Editing a nanobody against Mimivirus thioredoxin-like protein R548

The surface that the nanobody covered on R548, a thioredoxin-like protein from Mimivirus, was formed by two helical stretches and their neighbouring loops. It mixed hydrophobic side chains with small polar ones.

The target sequence was: MSKDSVETNTIINTIDNTNDNTTNITKKNSVEEIITLNDFSTALGDESKGLVIIDFFTTWCGPCKRIAPDYIRMAEKYPTVSFYKINAENENLANIVAACEIVSLPTFCFFKAGKYIGRFVNADPVGLEKSIVESSQ

The starting nanobody was: EVQLVESGGGLVQPGGSLTLSCAASGFTFSSYVMAWYRQAPGKKRELVAFIDSSGYAFTMDSVKGRFTISRDNAKNSVYLQMNSLRAEDTAVYYCAAQRPNSPELSWGQGTLVTVSS

Computed backbone of the complex, before any changes:
């Protein structure tokens, strides 16, 4: 098995949060949480990546929870797009959150080659998916 | 125990340049993310730039094109080259270090940069 340990991808917003250490199977999902500055630089520093999306959310945000399954589905549907999320209350990322001018939740910020190119706001799965397709071109 | 000591601050005229240095000890420097933050009078401390263990550098838009972060793993040091300085860059500048798998930051004591005509 080549790099056999490719991160396995379960339904992320539920299983990953509870017992992710048992996942040793093929990876399907690609929504990864950015927790540290290193996570952020890893997400944006590989310029060979295509579109990179960061979902800014909080655990108390109802609309964020409602769109999360759709975001996971989109990650599986668009494997050339890298999908991430940031808890907007993570204090060690507060300046990144502020620099992205996050004023409502959820906000999805789009990057290519490490550079900000735009955003989509609101928990609208149809609109978000359209924006992903348009930005991938 | 992480120890970070900044130097290079001082008084400079608008349009001038300064290089800040941060000497690090007490940890495996090459594996940490190194960062510069600043705190202007009456404002919250804010990220200026960071550089990861692979040398990838990220610079905040407010200083992009003017400031450059770099690191020298052989000297356990991180630097901030500040060019085209403006009055709004006046702040105490802090060196910070973050372990790759921890959100916690370790801080230096800061060095004052004053940009004044």

Residues were numbered sequentially along each chain, without an antibody scheme. All structures and outcomes were computed rather than measured, with each effect obtained by comparing predicted interfaces. Every design was made from and compared with the best so far, called the reference. The starting nanobody could not be placed reliably on the target, so what its residues touched was unknown.

The first design changed glutamine 98 to histidine and glutamate 104 to arginine, both in the binder's third variable loop, CDR3. It ranked worse. The edits added a ring and reversed a charge, but no dependable pose showed which mattered.

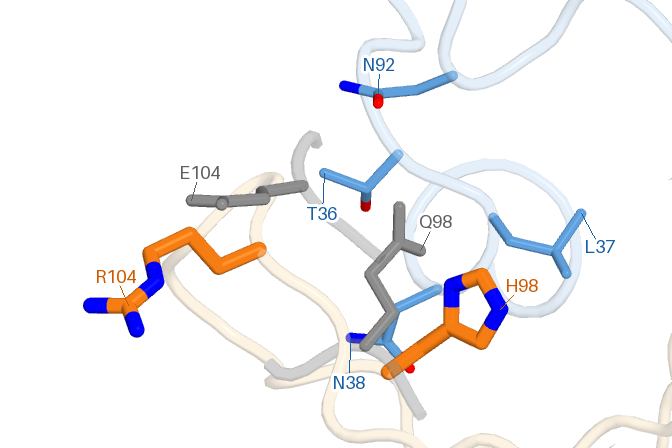
Glutamine 98 to histidine and glutamate 104 to arginine with target Thr36, Leu37, Asn38 and Asn92, showing old side chains in gray, new ones in orange and target residues in blue. Throughout, dashed lines are the polar contacts of just the one model drawn; some don't hold up in repeat predictions, and the text doesn't count them.

In CDR1, changing valine 33 to glutamate replaced a small hydrophobic side chain with a charged one. Computed binding went down. The charge may have been costly to shield from water, although the placement remained uncertain.

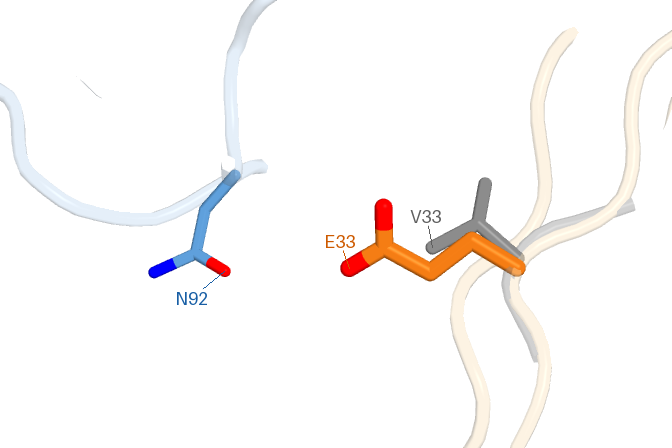
Valine 33 to glutamate with target Asn92, the old binder superimposed on the new pose.

The next design combined valine 33 to isoleucine, phenylalanine 50 to leucine in CDR2, and leucine 105 to phenylalanine in CDR3. Predicted affinity decreased. All three positions stayed hydrophobic, suggesting a problem of shape, though no reliable contacts supported this.

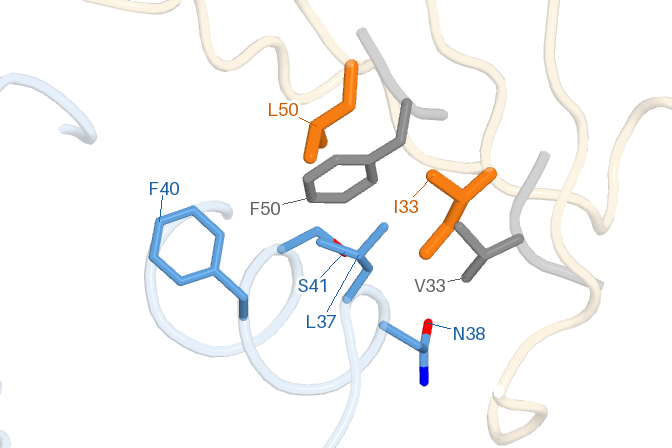
Phenylalanine 50 to leucine and valine 33 to isoleucine with target Leu37, Asn38, Phe40 and Ser41.

Changing only phenylalanine 50 to tyrosine added a hydroxyl to the ring. This design ranked worse and had no settled pose. The position may have had little tolerance for a polar tip.

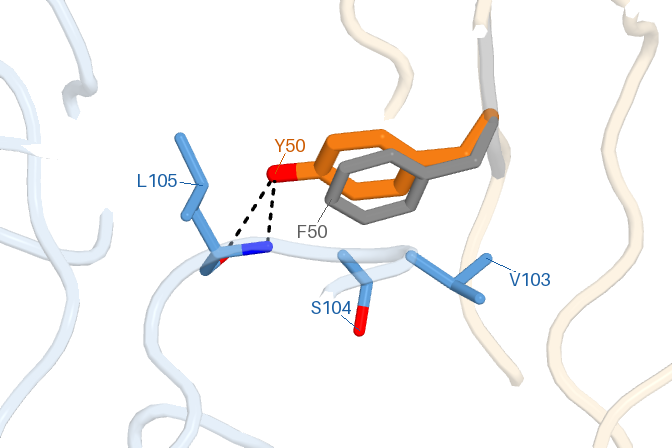
Phenylalanine 50 to tyrosine with target Val103, Ser104 and Leu105, the old binder superimposed on the new pose.

Another single edit, phenylalanine 50 to threonine, removed the ring. Computed binding fell, with the contacts still unresolved. Together with the tyrosine result, this suggested a preference for a large, nonpolar side chain.

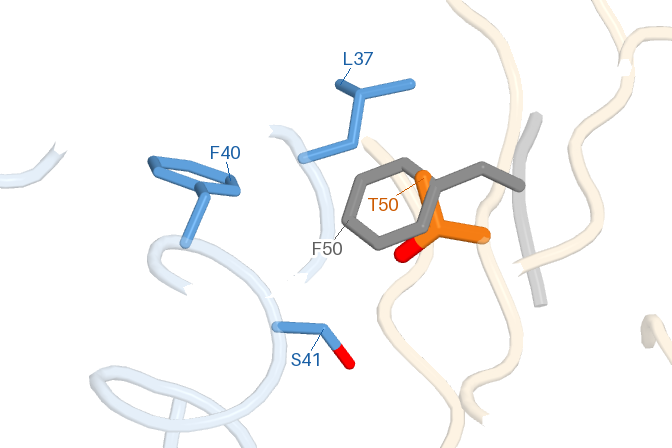
Phenylalanine 50 to threonine with target Leu37, Phe40 and Ser41.

Two CDR2 edits, phenylalanine 50 to isoleucine and phenylalanine 58 to histidine, were joined by proline 100 to asparagine in CDR3. The combination ranked below the reference. Lost hydrophobic surface was a possible cause, but the edits could not be separated.

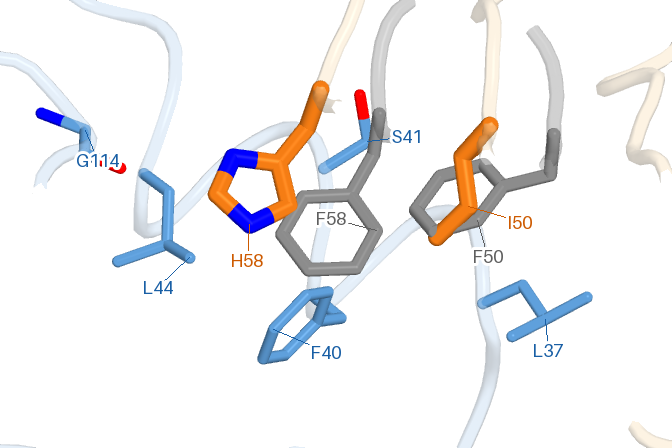
Phenylalanine 50 to isoleucine and phenylalanine 58 to histidine with target Leu37, Phe40, Ser41 and Leu44.

Small hydroxyl side chains came in with phenylalanine 58 to threonine, proline 100 to serine and asparagine 101 to serine. Predicted affinity dropped. No trustworthy pose emerged, though removing a ring and a rigid proline might have reduced packing and loosened CDR3.

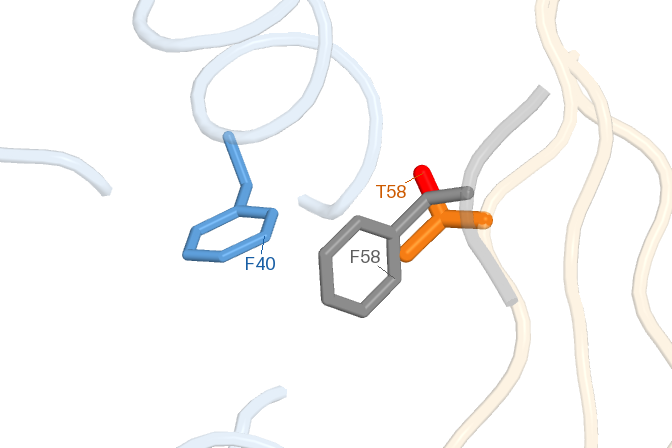
Phenylalanine 58 to threonine with target Phe40.

Tyrosine 56 to leucine, in CDR2, was paired with glutamine 98 to valine. The pair ranked worse. Both edits traded hydrogen-bonding groups for hydrocarbon, but the placement was too uncertain to explain the result.

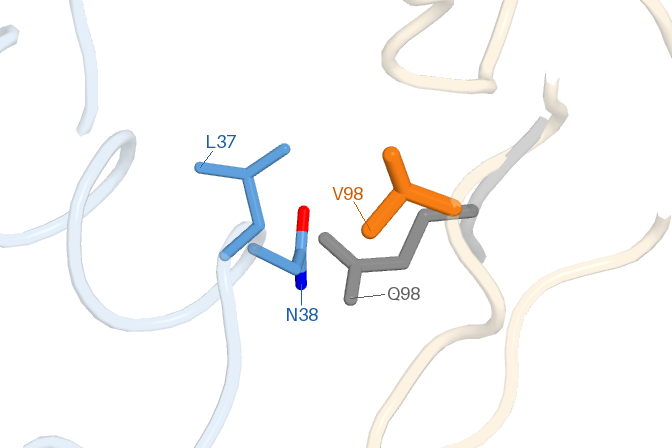
Glutamine 98 to valine with target Leu37 and Asn38, the old binder superimposed on the new pose.

Phenylalanine 50 to threonine returned alongside glutamine 98 to leucine. Computed binding went down, again without a clear pose. Threonine had been unfavourable alone, so this showed only that leucine did not make up for it.

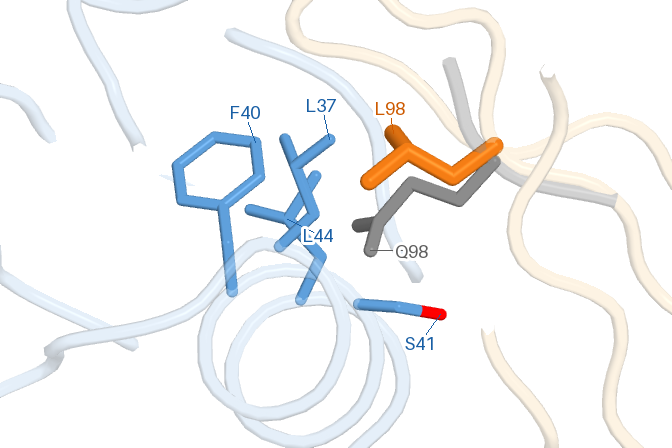
Glutamine 98 to leucine with target Leu37, Phe40, Ser41 and Leu44, the old binder superimposed on the new pose.

Changing phenylalanine 50 to leucine and tyrosine 56 to serine took two rings out of CDR2. This ranked worse, leaving the starting nanobody as the reference. The contacts were unknown, but losing Phe50 could have been enough to account for it.

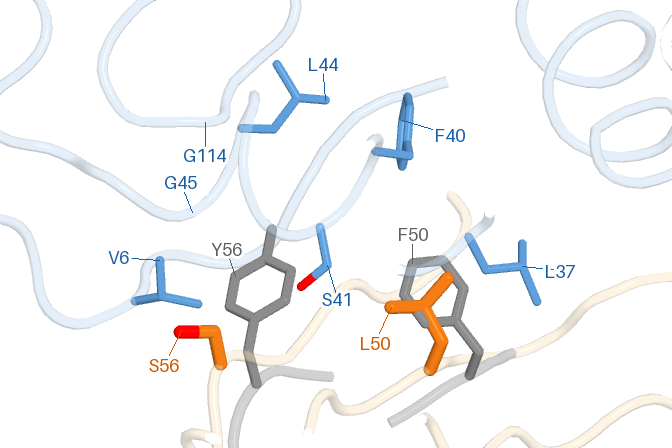
Phenylalanine 50 to leucine and tyrosine 56 to serine with target Leu37, Phe40, Ser41, Leu44 and Gly45.

Changing tyrosine 56 to phenylalanine removed just a hydroxyl. Predicted affinity increased, and this design became the reference. The nanobody now took a definite pose, with its Phe56 resting against target Ser41, Leu44 and Gly45. The hydroxyl had perhaps been awkward to accommodate at the tip of a rigid ring beside this helix.

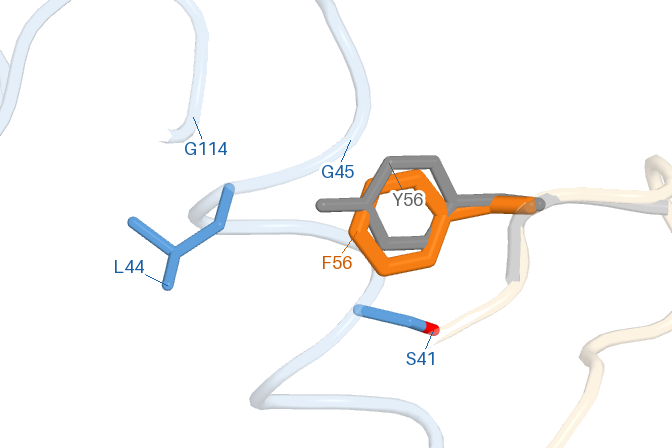
Tyrosine 56 to phenylalanine with target Ser41, Leu44 and Gly45.

The following design changed alanine 35 to leucine in CDR1 and aspartate 52 to asparagine in CDR2. Binder Ala35 had grazed target Leu37, while binder Asp52 had lain against target Ser41 and hydrogen-bonded to it. Computed binding fell sharply, and the pose became unreliable. Leucine may have crowded the interface, or the neutral amide may have been a poorer partner for the serine.

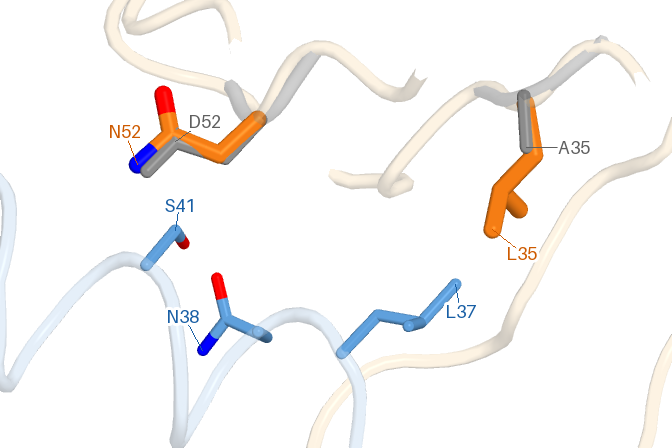
Aspartate 52 to asparagine and alanine 35 to leucine with target Leu37, Asn38 and Ser41, the variant superimposed on the earlier pose.

Three CDR2 edits came together: aspartate 52 to glutamate, phenylalanine 56 to methionine and phenylalanine 58 to tyrosine. The aspartate had engaged target Ser41, the ring at 56 had covered Ser41, Leu44 and Gly45, and the ring at 58 had met Phe40. The design ranked far worse and could no longer be placed with confidence. A longer acid might have misaligned the hydrogen bond, or either ring replacement might have disturbed the packing.

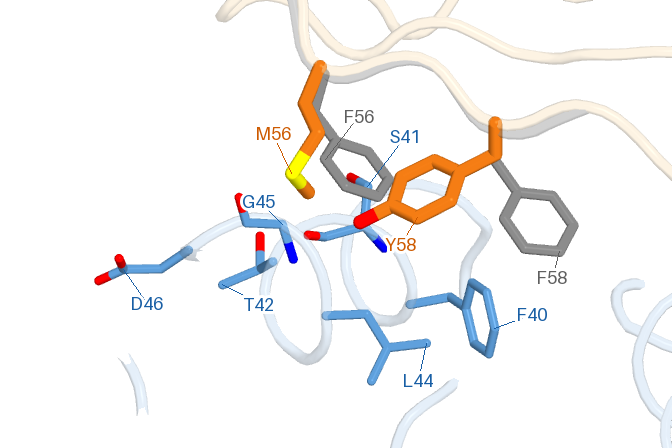
Phenylalanine 56 to methionine and phenylalanine 58 to tyrosine with target Phe40, Ser41, Leu44 and Gly45, the variant superimposed on the earlier pose.

Another design changed phenylalanine 50 to serine, phenylalanine 58 to tyrosine and proline 100 to alanine. Binder Phe50 had pressed against target Leu37, Phe40 and Ser41, sharing Phe40 with binder Phe58. The proline had touched target Asn38 and made a backbone hydrogen bond to Thr36. Predicted affinity decreased greatly, and the defined pose was lost. Serine was probably too small and polar to cover the hydrophobic patch, although the other edits may have contributed.

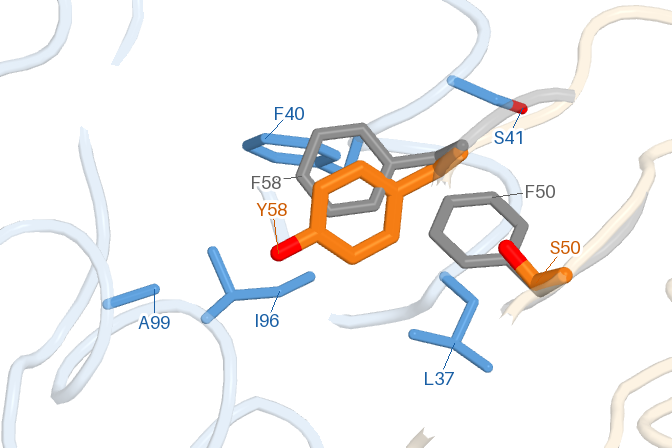
Phenylalanine 50 to serine and phenylalanine 58 to tyrosine with target Leu37, Phe40 and Ser41, the variant superimposed on the earlier pose.

In CDR3, proline 103 to tyrosine replaced a residue that had sat against target Asn92. It ranked worse, and the Phe56 design remained the reference. The new contacts were uncertain, but tyrosine may have been too bulky, or proline may have held the loop in shape.

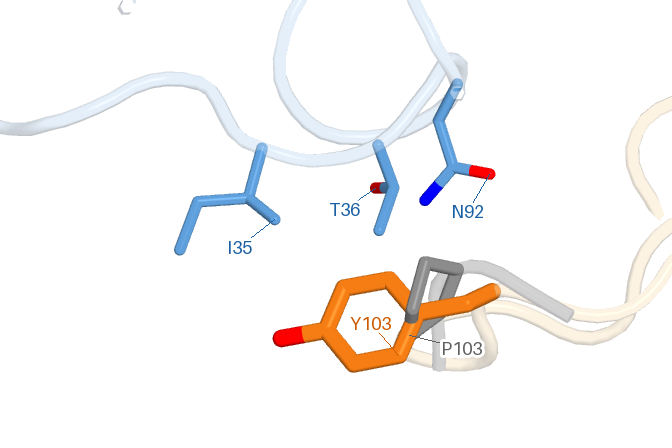
Proline 103 to tyrosine with target Ile35, Thr36 and Asn92.

Also in CDR3, glutamine 98 to glutamate was combined with serine 102 to asparagine. The glutamine had hydrogen-bonded to the backbone of target Leu37, and the serine had just brushed target Thr36. Computed binding went up by a large margin, making this the new reference.

Binder Glu98 packed against target Thr36 and Leu37 and hydrogen-bonded to the backbone of Leu37 and Asn38, while binder Asn102 still only brushed Thr36. Binder Pro103 gained contact with that threonine, and binder Pro100 lost its backbone hydrogen bond to it. A carboxylate can accept hydrogen bonds from neighbouring backbone NH groups, making glutamate the likelier cause, though it was not tested alone.

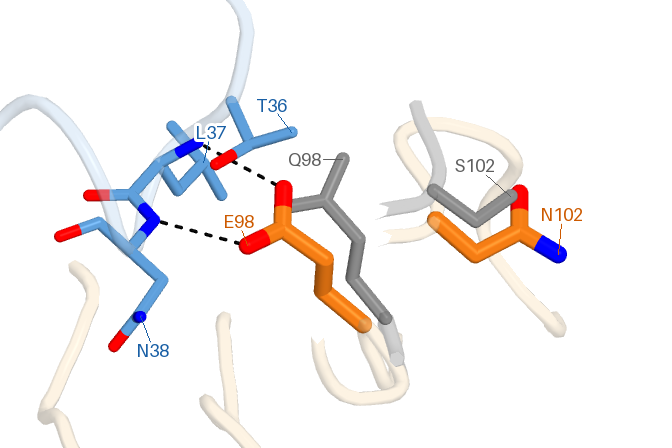
Glutamine 98 to glutamate and serine 102 to asparagine with target Thr36, Leu37 and Asn38.

From this reference came valine 33 to proline, phenylalanine 50 to histidine and phenylalanine 58 to leucine. The valine had contacted target Leu37 and Asn38, the ring at 50 had covered Leu37, Phe40 and Ser41, and the ring at 58 had touched Phe40. The result ranked far worse, with no dependable pose. Proline may have distorted the backbone, while a polar histidine and a smaller leucine probably covered the hydrophobic patch less well.

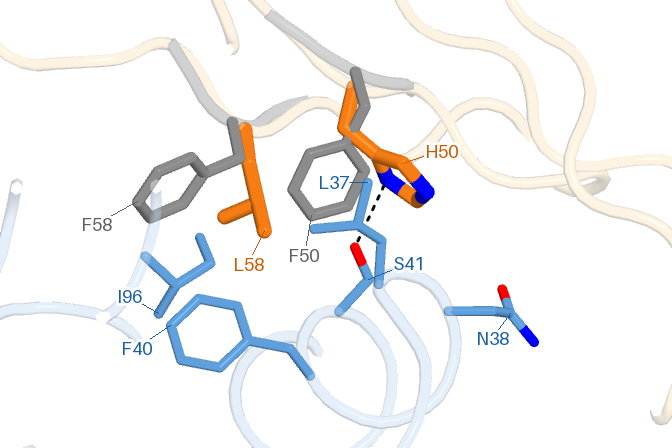
Phenylalanine 50 to histidine and phenylalanine 58 to leucine with target Leu37, Asn38, Phe40 and Ser41.

The next design changed phenylalanine 56 to glutamine, alanine 57 to isoleucine and asparagine 102 back to serine. Here binder Phe56 had rested on target Ser41 and Gly45, its CDR2 neighbour Ala57 had made no consistent contact, and the asparagine had skimmed target Thr36. Predicted affinity rose, and all three edits were kept. Binder Gln56 lay against target Gly45, binder Ile57 found no lasting partner on the target, and the serine only skimmed Thr36. These contacts did not explain the gain, though a flexible polar side chain may have suited the end of the helix.

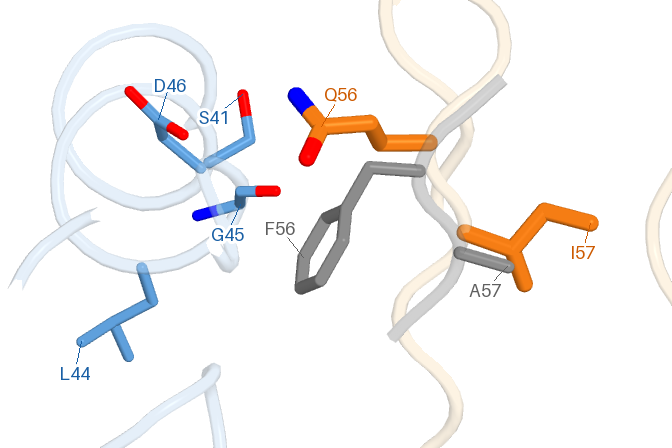
Phenylalanine 56 to glutamine and alanine 57 to isoleucine with target Ser41, Leu44, Gly45 and Asp46.

That design was the best overall, ranking far better than the start and giving a confidently predicted interface. Its net edits were tyrosine 56 to glutamine, alanine 57 to isoleucine and glutamine 98 to glutamate.

Its sequence was: EVQLVESGGGLVQPGGSLTLSCAASGFTFSSYVMAWYRQAPGKKRELVAFIDSSGQIFTMDSVKGRFTISRDNAKNSVYLQMNSLRAEDTAVYYCAAERPNSPELSWGQGTLVTVSS

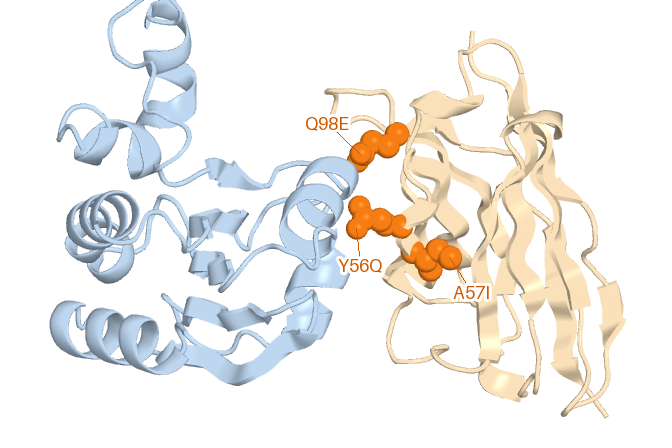
The whole final complex, with the target pale blue, the binder pale orange and side chains differing from the start as orange spheres.

The predictions favoured a hydrophobic centre, with binder Val33 on target Leu37 and Asn38, binder Phe50 across Leu37, Phe40 and Ser41, and binder Phe58 across Phe40, Ser41 and Leu44. Beside it they favoured acidic hydrogen-bond acceptors: binder Asp52 for target Ser41, and binder Glu98 for the backbone of target Leu37 and Asn38. The compact binder Pro103 met target Thr36 and made a backbone hydrogen bond to Asn92. Framework Leu47 and Met60 contacted target Asn95 but were never varied.

Binder position 56 accepted phenylalanine in preference to tyrosine, and also glutamine in the company of other edits. The clearest thing to avoid was replacing Phe50, since every design that did so ranked worse. Glutamate at 33 and tyrosine at 103 each lowered predicted affinity on their own, while the case against enlarging Ala35 or altering Asp52, Phe58 or Pro100 rested only on combined edits.